# Side-chain replacements in a minibinder against a DUF861 protein

The target is a DUF861 domain-containing protein from Actinomycetes: MTIHASSTGVFEGIPDSGLLLPPTATPLSGDIHTRTSELFAPAGAKSSVGFWQASVGRSHWNFEDYSEAILVLAGRVVVTEDGGEPVALGPGDVAVFPLGWTGEWDVTEELRKFYVVFP

The starting binder has 88 residues: GKLSKEEIKAVVKKYVEKMVDIENPTKEDAIAAARELAKELVEKSGGKLSKEEIVIALLEFYKKGEGMSPERLGVANIQAQEIVKEVQ

Predicted starting complex, target first:
């Protein structure tokens, strides 16, 4: 059975997933509010697919257990791998955070993304 | 005061290990363990841990015991907040 969604409809009424907190990520600049709509997240699976929304703010991420691919659907985020150069992402941009990536996400405009988490 | 970060991690580890001892654990088993973890943190800290500190500990429990992705942990955050309300 095909699991499907439209990116334009999913953010209206997107469920609250609370403040961005450890161990997910460490906020660096105050409260970051998140919302999440899971499209595929079976129990025990190492992969998940869905949509995520985050308010403006900086946070530090450690992808120690998984990789993540994202498509930015709206907003703006600057991602900077520890020791590396910033990469600015906006609508239509794709990024992959390979297993072991550590760095900062600086959301400068409320971010809406499609994501795939995988080993 | 109340509890150090290391003491909190030790309590989290205790409950993660309890889940390992359950053959074919259900989500209800995990919620029950999370509830007991929260109760123990409240008791050991004399009620002085913030709601956020307890939620973070519950999220650590879910990450280590369940292997949850970052966005999945965000979804679990709402359940963790409800547990904290219940045990206070």
């Amino acid at each position: 059975m095909t699991i499907h969604a439209s990116s334009t409809g999913v953010f209206e009424g997107i469920p609250d997933s609370g403040l961005l907190l450890p161990p997910t990520a460490t906020p660096l600049s105050g409260d970051i509010h998140t919302r999440t709509s899971e499209l595929f997240a079976p129990a025990g699976a190492k992969s998940s697919v869905g949509f995520w929304q985050a308010s403006v703010g900086r946070s530090h991420w450690n992808f120690e257990d998984y990789s993540e691919a994202i498509l930015v659907l709206a907003g703006r985020v600057v991602v900077t791998e520890d020791g590396g150069e910033p990469v600015a992402l906006g609508p239509g941009d794709v990024a992959v955070f390979p297993l072991g990536w550590t760095g900062e996400w600086d959301v400068t405009e409320e971010l809406r993304k499609f994501y795939v988490v995988f080993p | 005061g109340k509890l150090s970060k290391e003491e909190i991690k030790a309590v989290v580890k205790k409950y993660v290990e309890k889940m390992v001892d359950i053959e074919n654990p259900t989500k209800e088993d995990a919620i029950a363990a999370a509830r007991e973890l929260a109760k123990e943190l409240v008791e050991k800290s004399g009620g002085k841990l913030s709601k956020e500190e307890i939620v973070i500990a519950l999220l650590e429990f879910y990450k280590k015991g369940e292997g949850m992705s970052p966005e999945r942990l965000g979804v679990a955050n709402i359940q963790a907040q409800e547990i904290v309300k219940e045990v206070q």

The site combines a target loop, running from P15 to T24, with a strand surface that includes T36, E38, W52, Y66 and K113. The binder's third helix lies along target L21, P22 and P23, while its fourth helix meets both loop and strands.

All structures and changes in binding described here come from computation, not experiment. Each round modifies the baseline, the best design so far.

## E to I at position 71 and R to M at position 72

With both replacements, the design is predicted to bind far worse. In the baseline, binder E71 and R72 form salt bridges with target K113 and E38, respectively. Hydrophobic side chains cannot supply these, but the variant cannot be placed reliably on the target, and neither replacement can be blamed alone.

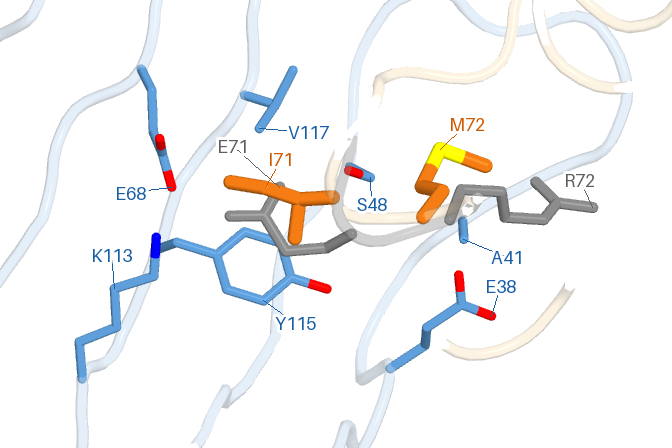
E to I at position 71 and R to M at position 72 near target E38 and K113, with old side chains gray, new ones orange and target residues blue. Each close-up shows one of several predicted models, with close polar atoms joined by dashes; the description keeps to bonds found in a majority of the models.

## I to L at position 78

Leucine weakens the modelled interaction. Isoleucine rests against target D16 and S17, whereas leucine keeps only D16, suggesting that branching near the backbone fits this loop better.

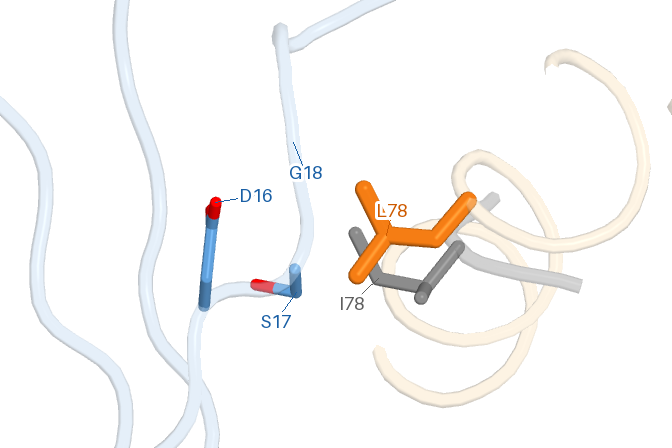
I to L at position 78, beside target D16, S17 and G18.

## V to L at position 75

This replacement comes out behind in the prediction. Leucine retains valine's contacts with target T36 and E38 and also reaches S17. However, binder N77 loses its hydrogen bond to that serine, and binder I56 leaves target L21, so the extra bulk may displace other contacts.

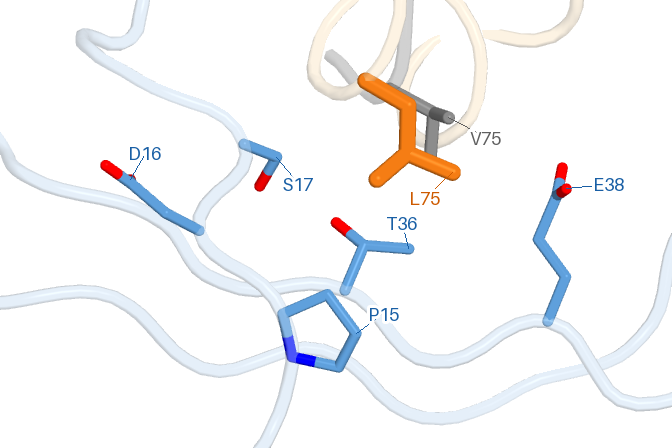
V to L at position 75, with target S17, T36 and E38.

## E to F at position 66 and N to Q at position 77

The pair is predicted to bind better and enters the baseline. Binder position 66 makes no lasting target contact with either residue. At 77, asparagine hydrogen-bonds to the backbone of target S17 and L19; the longer glutamine keeps the L19 bond and lies against G18. This round cannot apportion the gain.

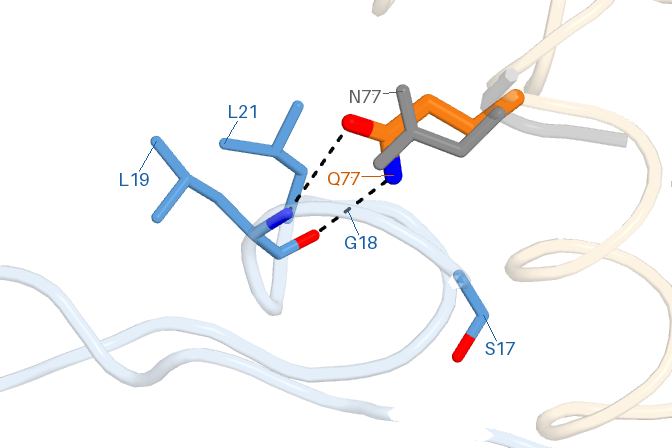
N to Q at position 77, alongside target S17, G18 and L19.

## M to N at position 68

Asparagine here is far inferior by the score. In the binder loop before the fourth helix, methionine only grazes target Y66, and asparagine only grazes D65 and Y66. Elsewhere, binder R72 trades its salt bridge for backbone hydrogen bonds, and binder I56 loses target L21 and P22, suggesting an indirect effect on how the helices sit.

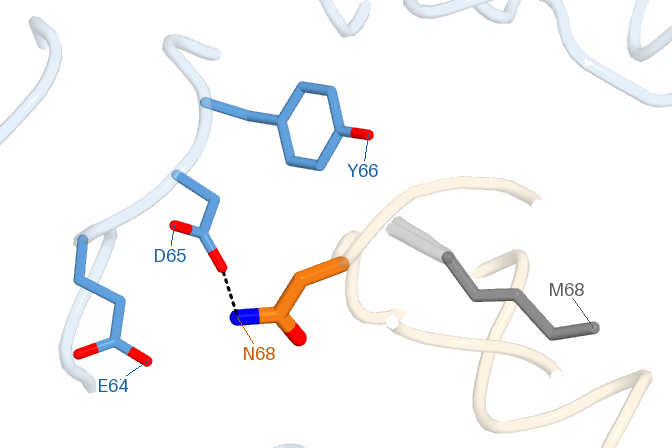
M to N at position 68, near target D65 and Y66.

## Q to N at position 77

Restoring asparagine makes the modelled interaction much weaker, although it regains the hydrogen bond to target S17 while giving up G18. Because binder F66 stays, this round isolates the advantage of glutamine. Its reach may matter more than an additional hydrogen bond.

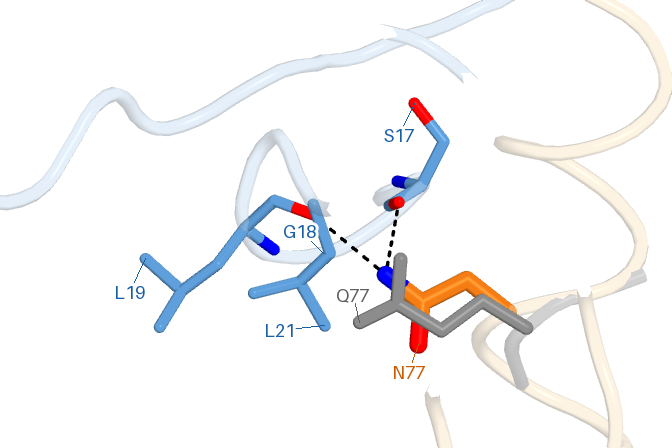
Q to N at position 77, with target S17, G18 and L19.

## L to H at position 59

Histidine is predicted to destabilize the complex greatly. Leucine sits against target P23; histidine instead touches L21 and hydrogen-bonds to the P22 backbone. That polar bond seems a poor substitute for nonpolar contact with the proline ring.

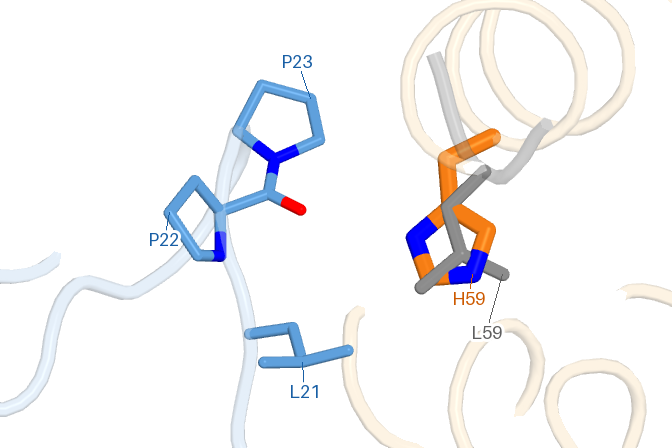
L to H at position 59, beside target L21, P22 and P23.

## L to F at position 73

The phenylalanine variant is predicted to bind worse. Leucine skims target P23 and T24, while the aromatic ring presses on P23. The binder shifts, perhaps to accommodate it: its K27 gains a salt bridge with target E38, but its I56 and L59 lose their contacts along the target loop.

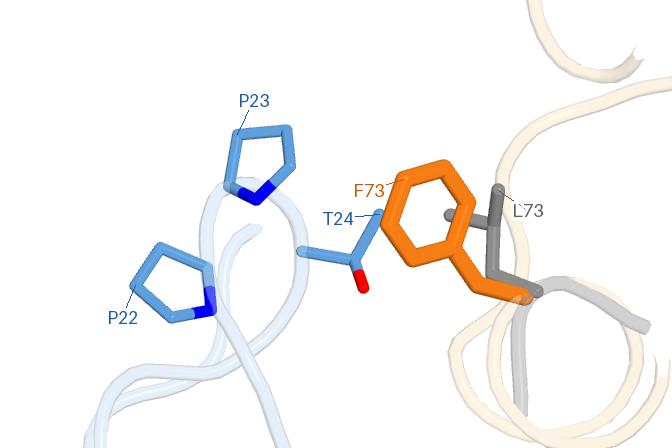
L to F at position 73, near target P22, P23 and T24.

## S to V at position 69

Valine comes out about level in the prediction, so the baseline keeps serine. This loop position loses a hydrogen bond to target S48, retains V117 and adds K46. Binder P70 also exchanges target W61 for V117, and the gains and losses apparently cancel.

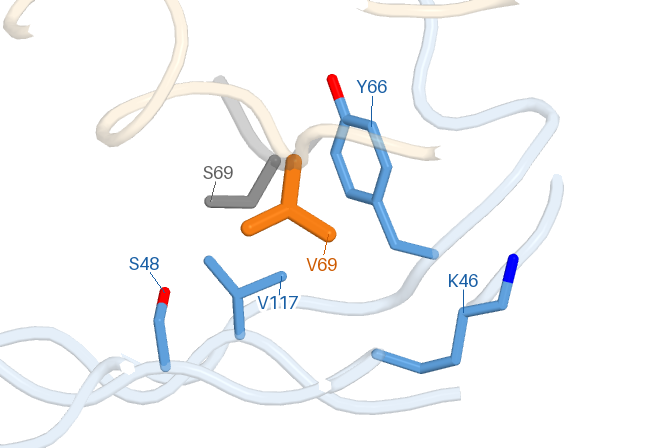
S to V at position 69, with target K46, S48 and V117.

## V to Y at position 75

Tyrosine is inferior by the score. It preserves contact with target T36 and E38 and adds a hydrogen bond to the T36 backbone, but binder I78 parts from target D16 and S17. As with leucine, a larger residue seems to cost its neighbours their hold on the loop.

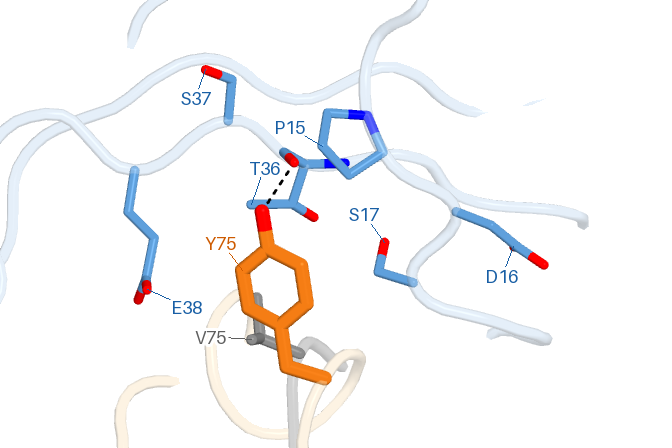
V to Y at position 75, among target D16, S17, T36 and E38.

## R to N at position 72

This replacement falls far behind in the prediction. Arginine pairs with target E38, lies against A41 and hydrogen-bonds to its backbone. The short, neutral asparagine scarcely reaches either residue, which suggests a need for length and positive charge.

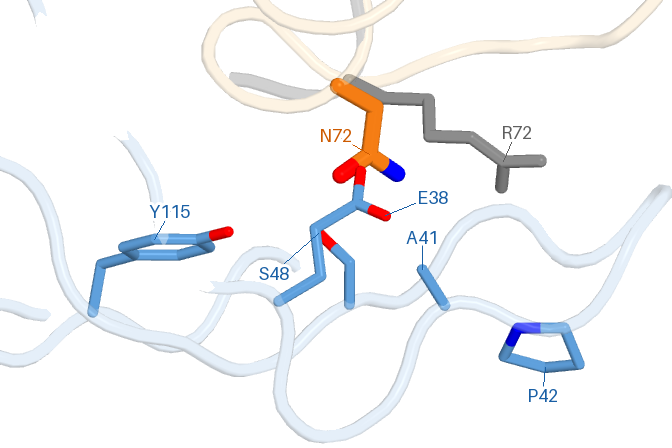
R to N at position 72, near target E38 and A41.

## M to I at position 68

With isoleucine, the modelled interaction gets far weaker. Both residues merely brush target Y66, so the contacts do not explain the result. Since polar and hydrophobic substitutes both fare badly, the flexible, unbranched methionine may support the binder's own loop.

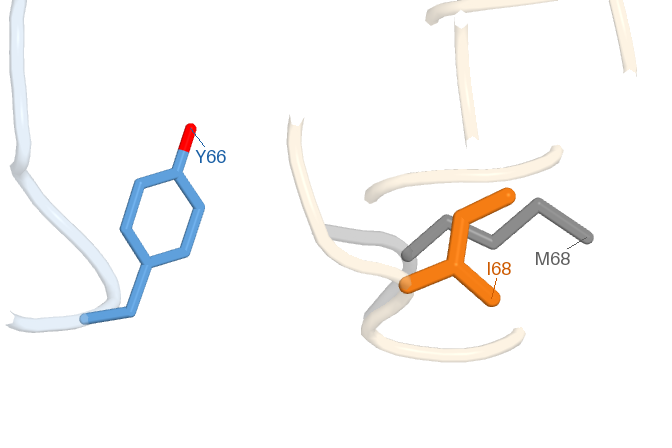
M to I at position 68, beside target Y66.

## G to A at position 74

Alanine is predicted to stabilize the complex and joins the baseline. Glycine hardly meets target S17, whereas the alanine backbone hydrogen-bonds to it. The backbone of binder E71 gains a bond to target T36, and binder L73 and I78 reach target T24 and P15, although some neighbouring contacts lapse. Alanine favors helical structure and may seat the fourth helix better.

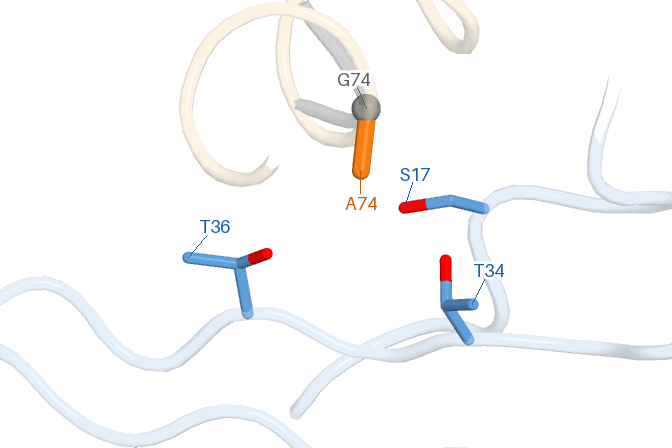
G to A at position 74, with target S17, T34 and T36.

## E to R at position 52 and I to R at position 78

Together, these arginines are predicted to bind worse. Binder R52 keeps target L21 and adds a salt bridge with D31. Binder R78 gives up packing against target S17 but hydrogen-bonds to the backbone of P15, D16 and T36. Ordering and desolvating long, charged side chains may outweigh these bonds, though their separate effects are unknown.

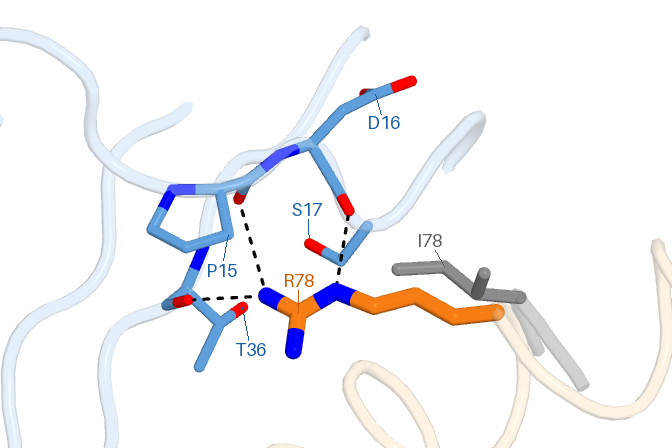
I to R at position 78, near target P15, D16 and T36.

## E to M at position 60

Methionine comes out ahead in the prediction and is carried forward. Both side chains lie against target P23, and no other contacts change. A nonpolar residue probably suits the proline ring better than a carboxylate does.

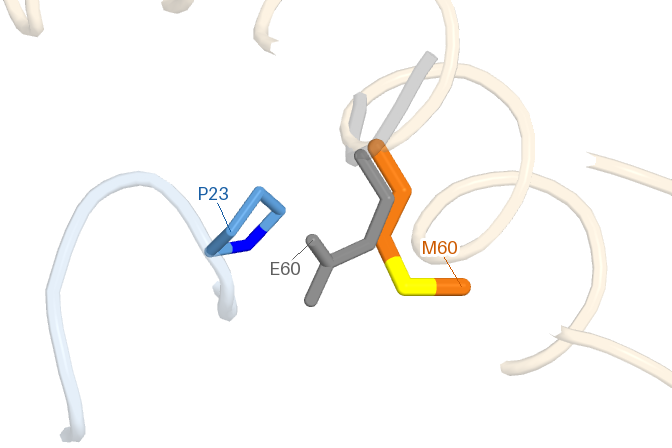
E to M at position 60, beside target P23.

## K to S at position 63

Serine greatly weakens the modelled interaction. Lysine rests on target P23, which serine hardly reaches. Binder L59 and M60 also lose P23, and binder E52 loses target L21. Lysine's long aliphatic stem may help hold the third helix against the loop.

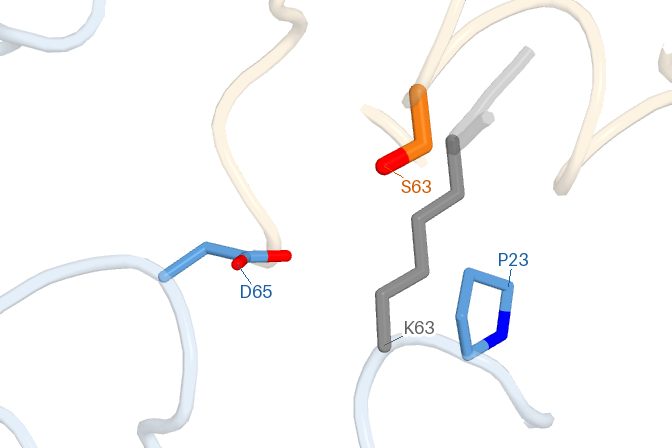
K to S at position 63, with target P23 and D65.

## The resulting design

The best design overall has this sequence: GKLSKEEIKAVVKKYVEKMVDIENPTKEDAIAAARELAKELVEKSGGKLSKEEIVIALLMFYKKGFGMSPERLAVAQIQAQEIVKEVQ

It carries E to M at position 60, E to F at position 66, G to A at position 74 and N to Q at position 77. It is predicted to bind far better than the starting design, with a confidently modelled interface.

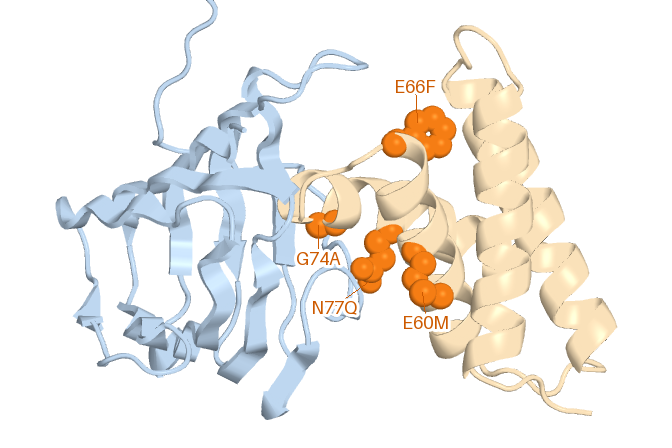
The final complex, with the target pale blue, the binder pale orange and side chains that differ from the start as orange spheres.

## What the target wants from a binder

Against target L21 to P23, the predictions favor nonpolar surface, supplied by binder I56, L59, M60 and probably the stem of K63. On the strands, they favor binder R72 opposite target E38. Binder P70 meets target W61 and Y66, and binder E71 pairs with target K113, although neither position is tested alone.

Around target P15 to L19, the preferred binder residues are alanine at 74, a compact valine at 75, glutamine at 77 and isoleucine at 78. The binder loop does best with methionine at 68 and tolerates serine or valine at 69.

The predictions disfavor added bulk at binder positions 73 and 75, histidine at 59, and shorter side chains at 63, 72 and 77. New hydrogen bonds or salt bridges often fail to compensate when existing packing is lost.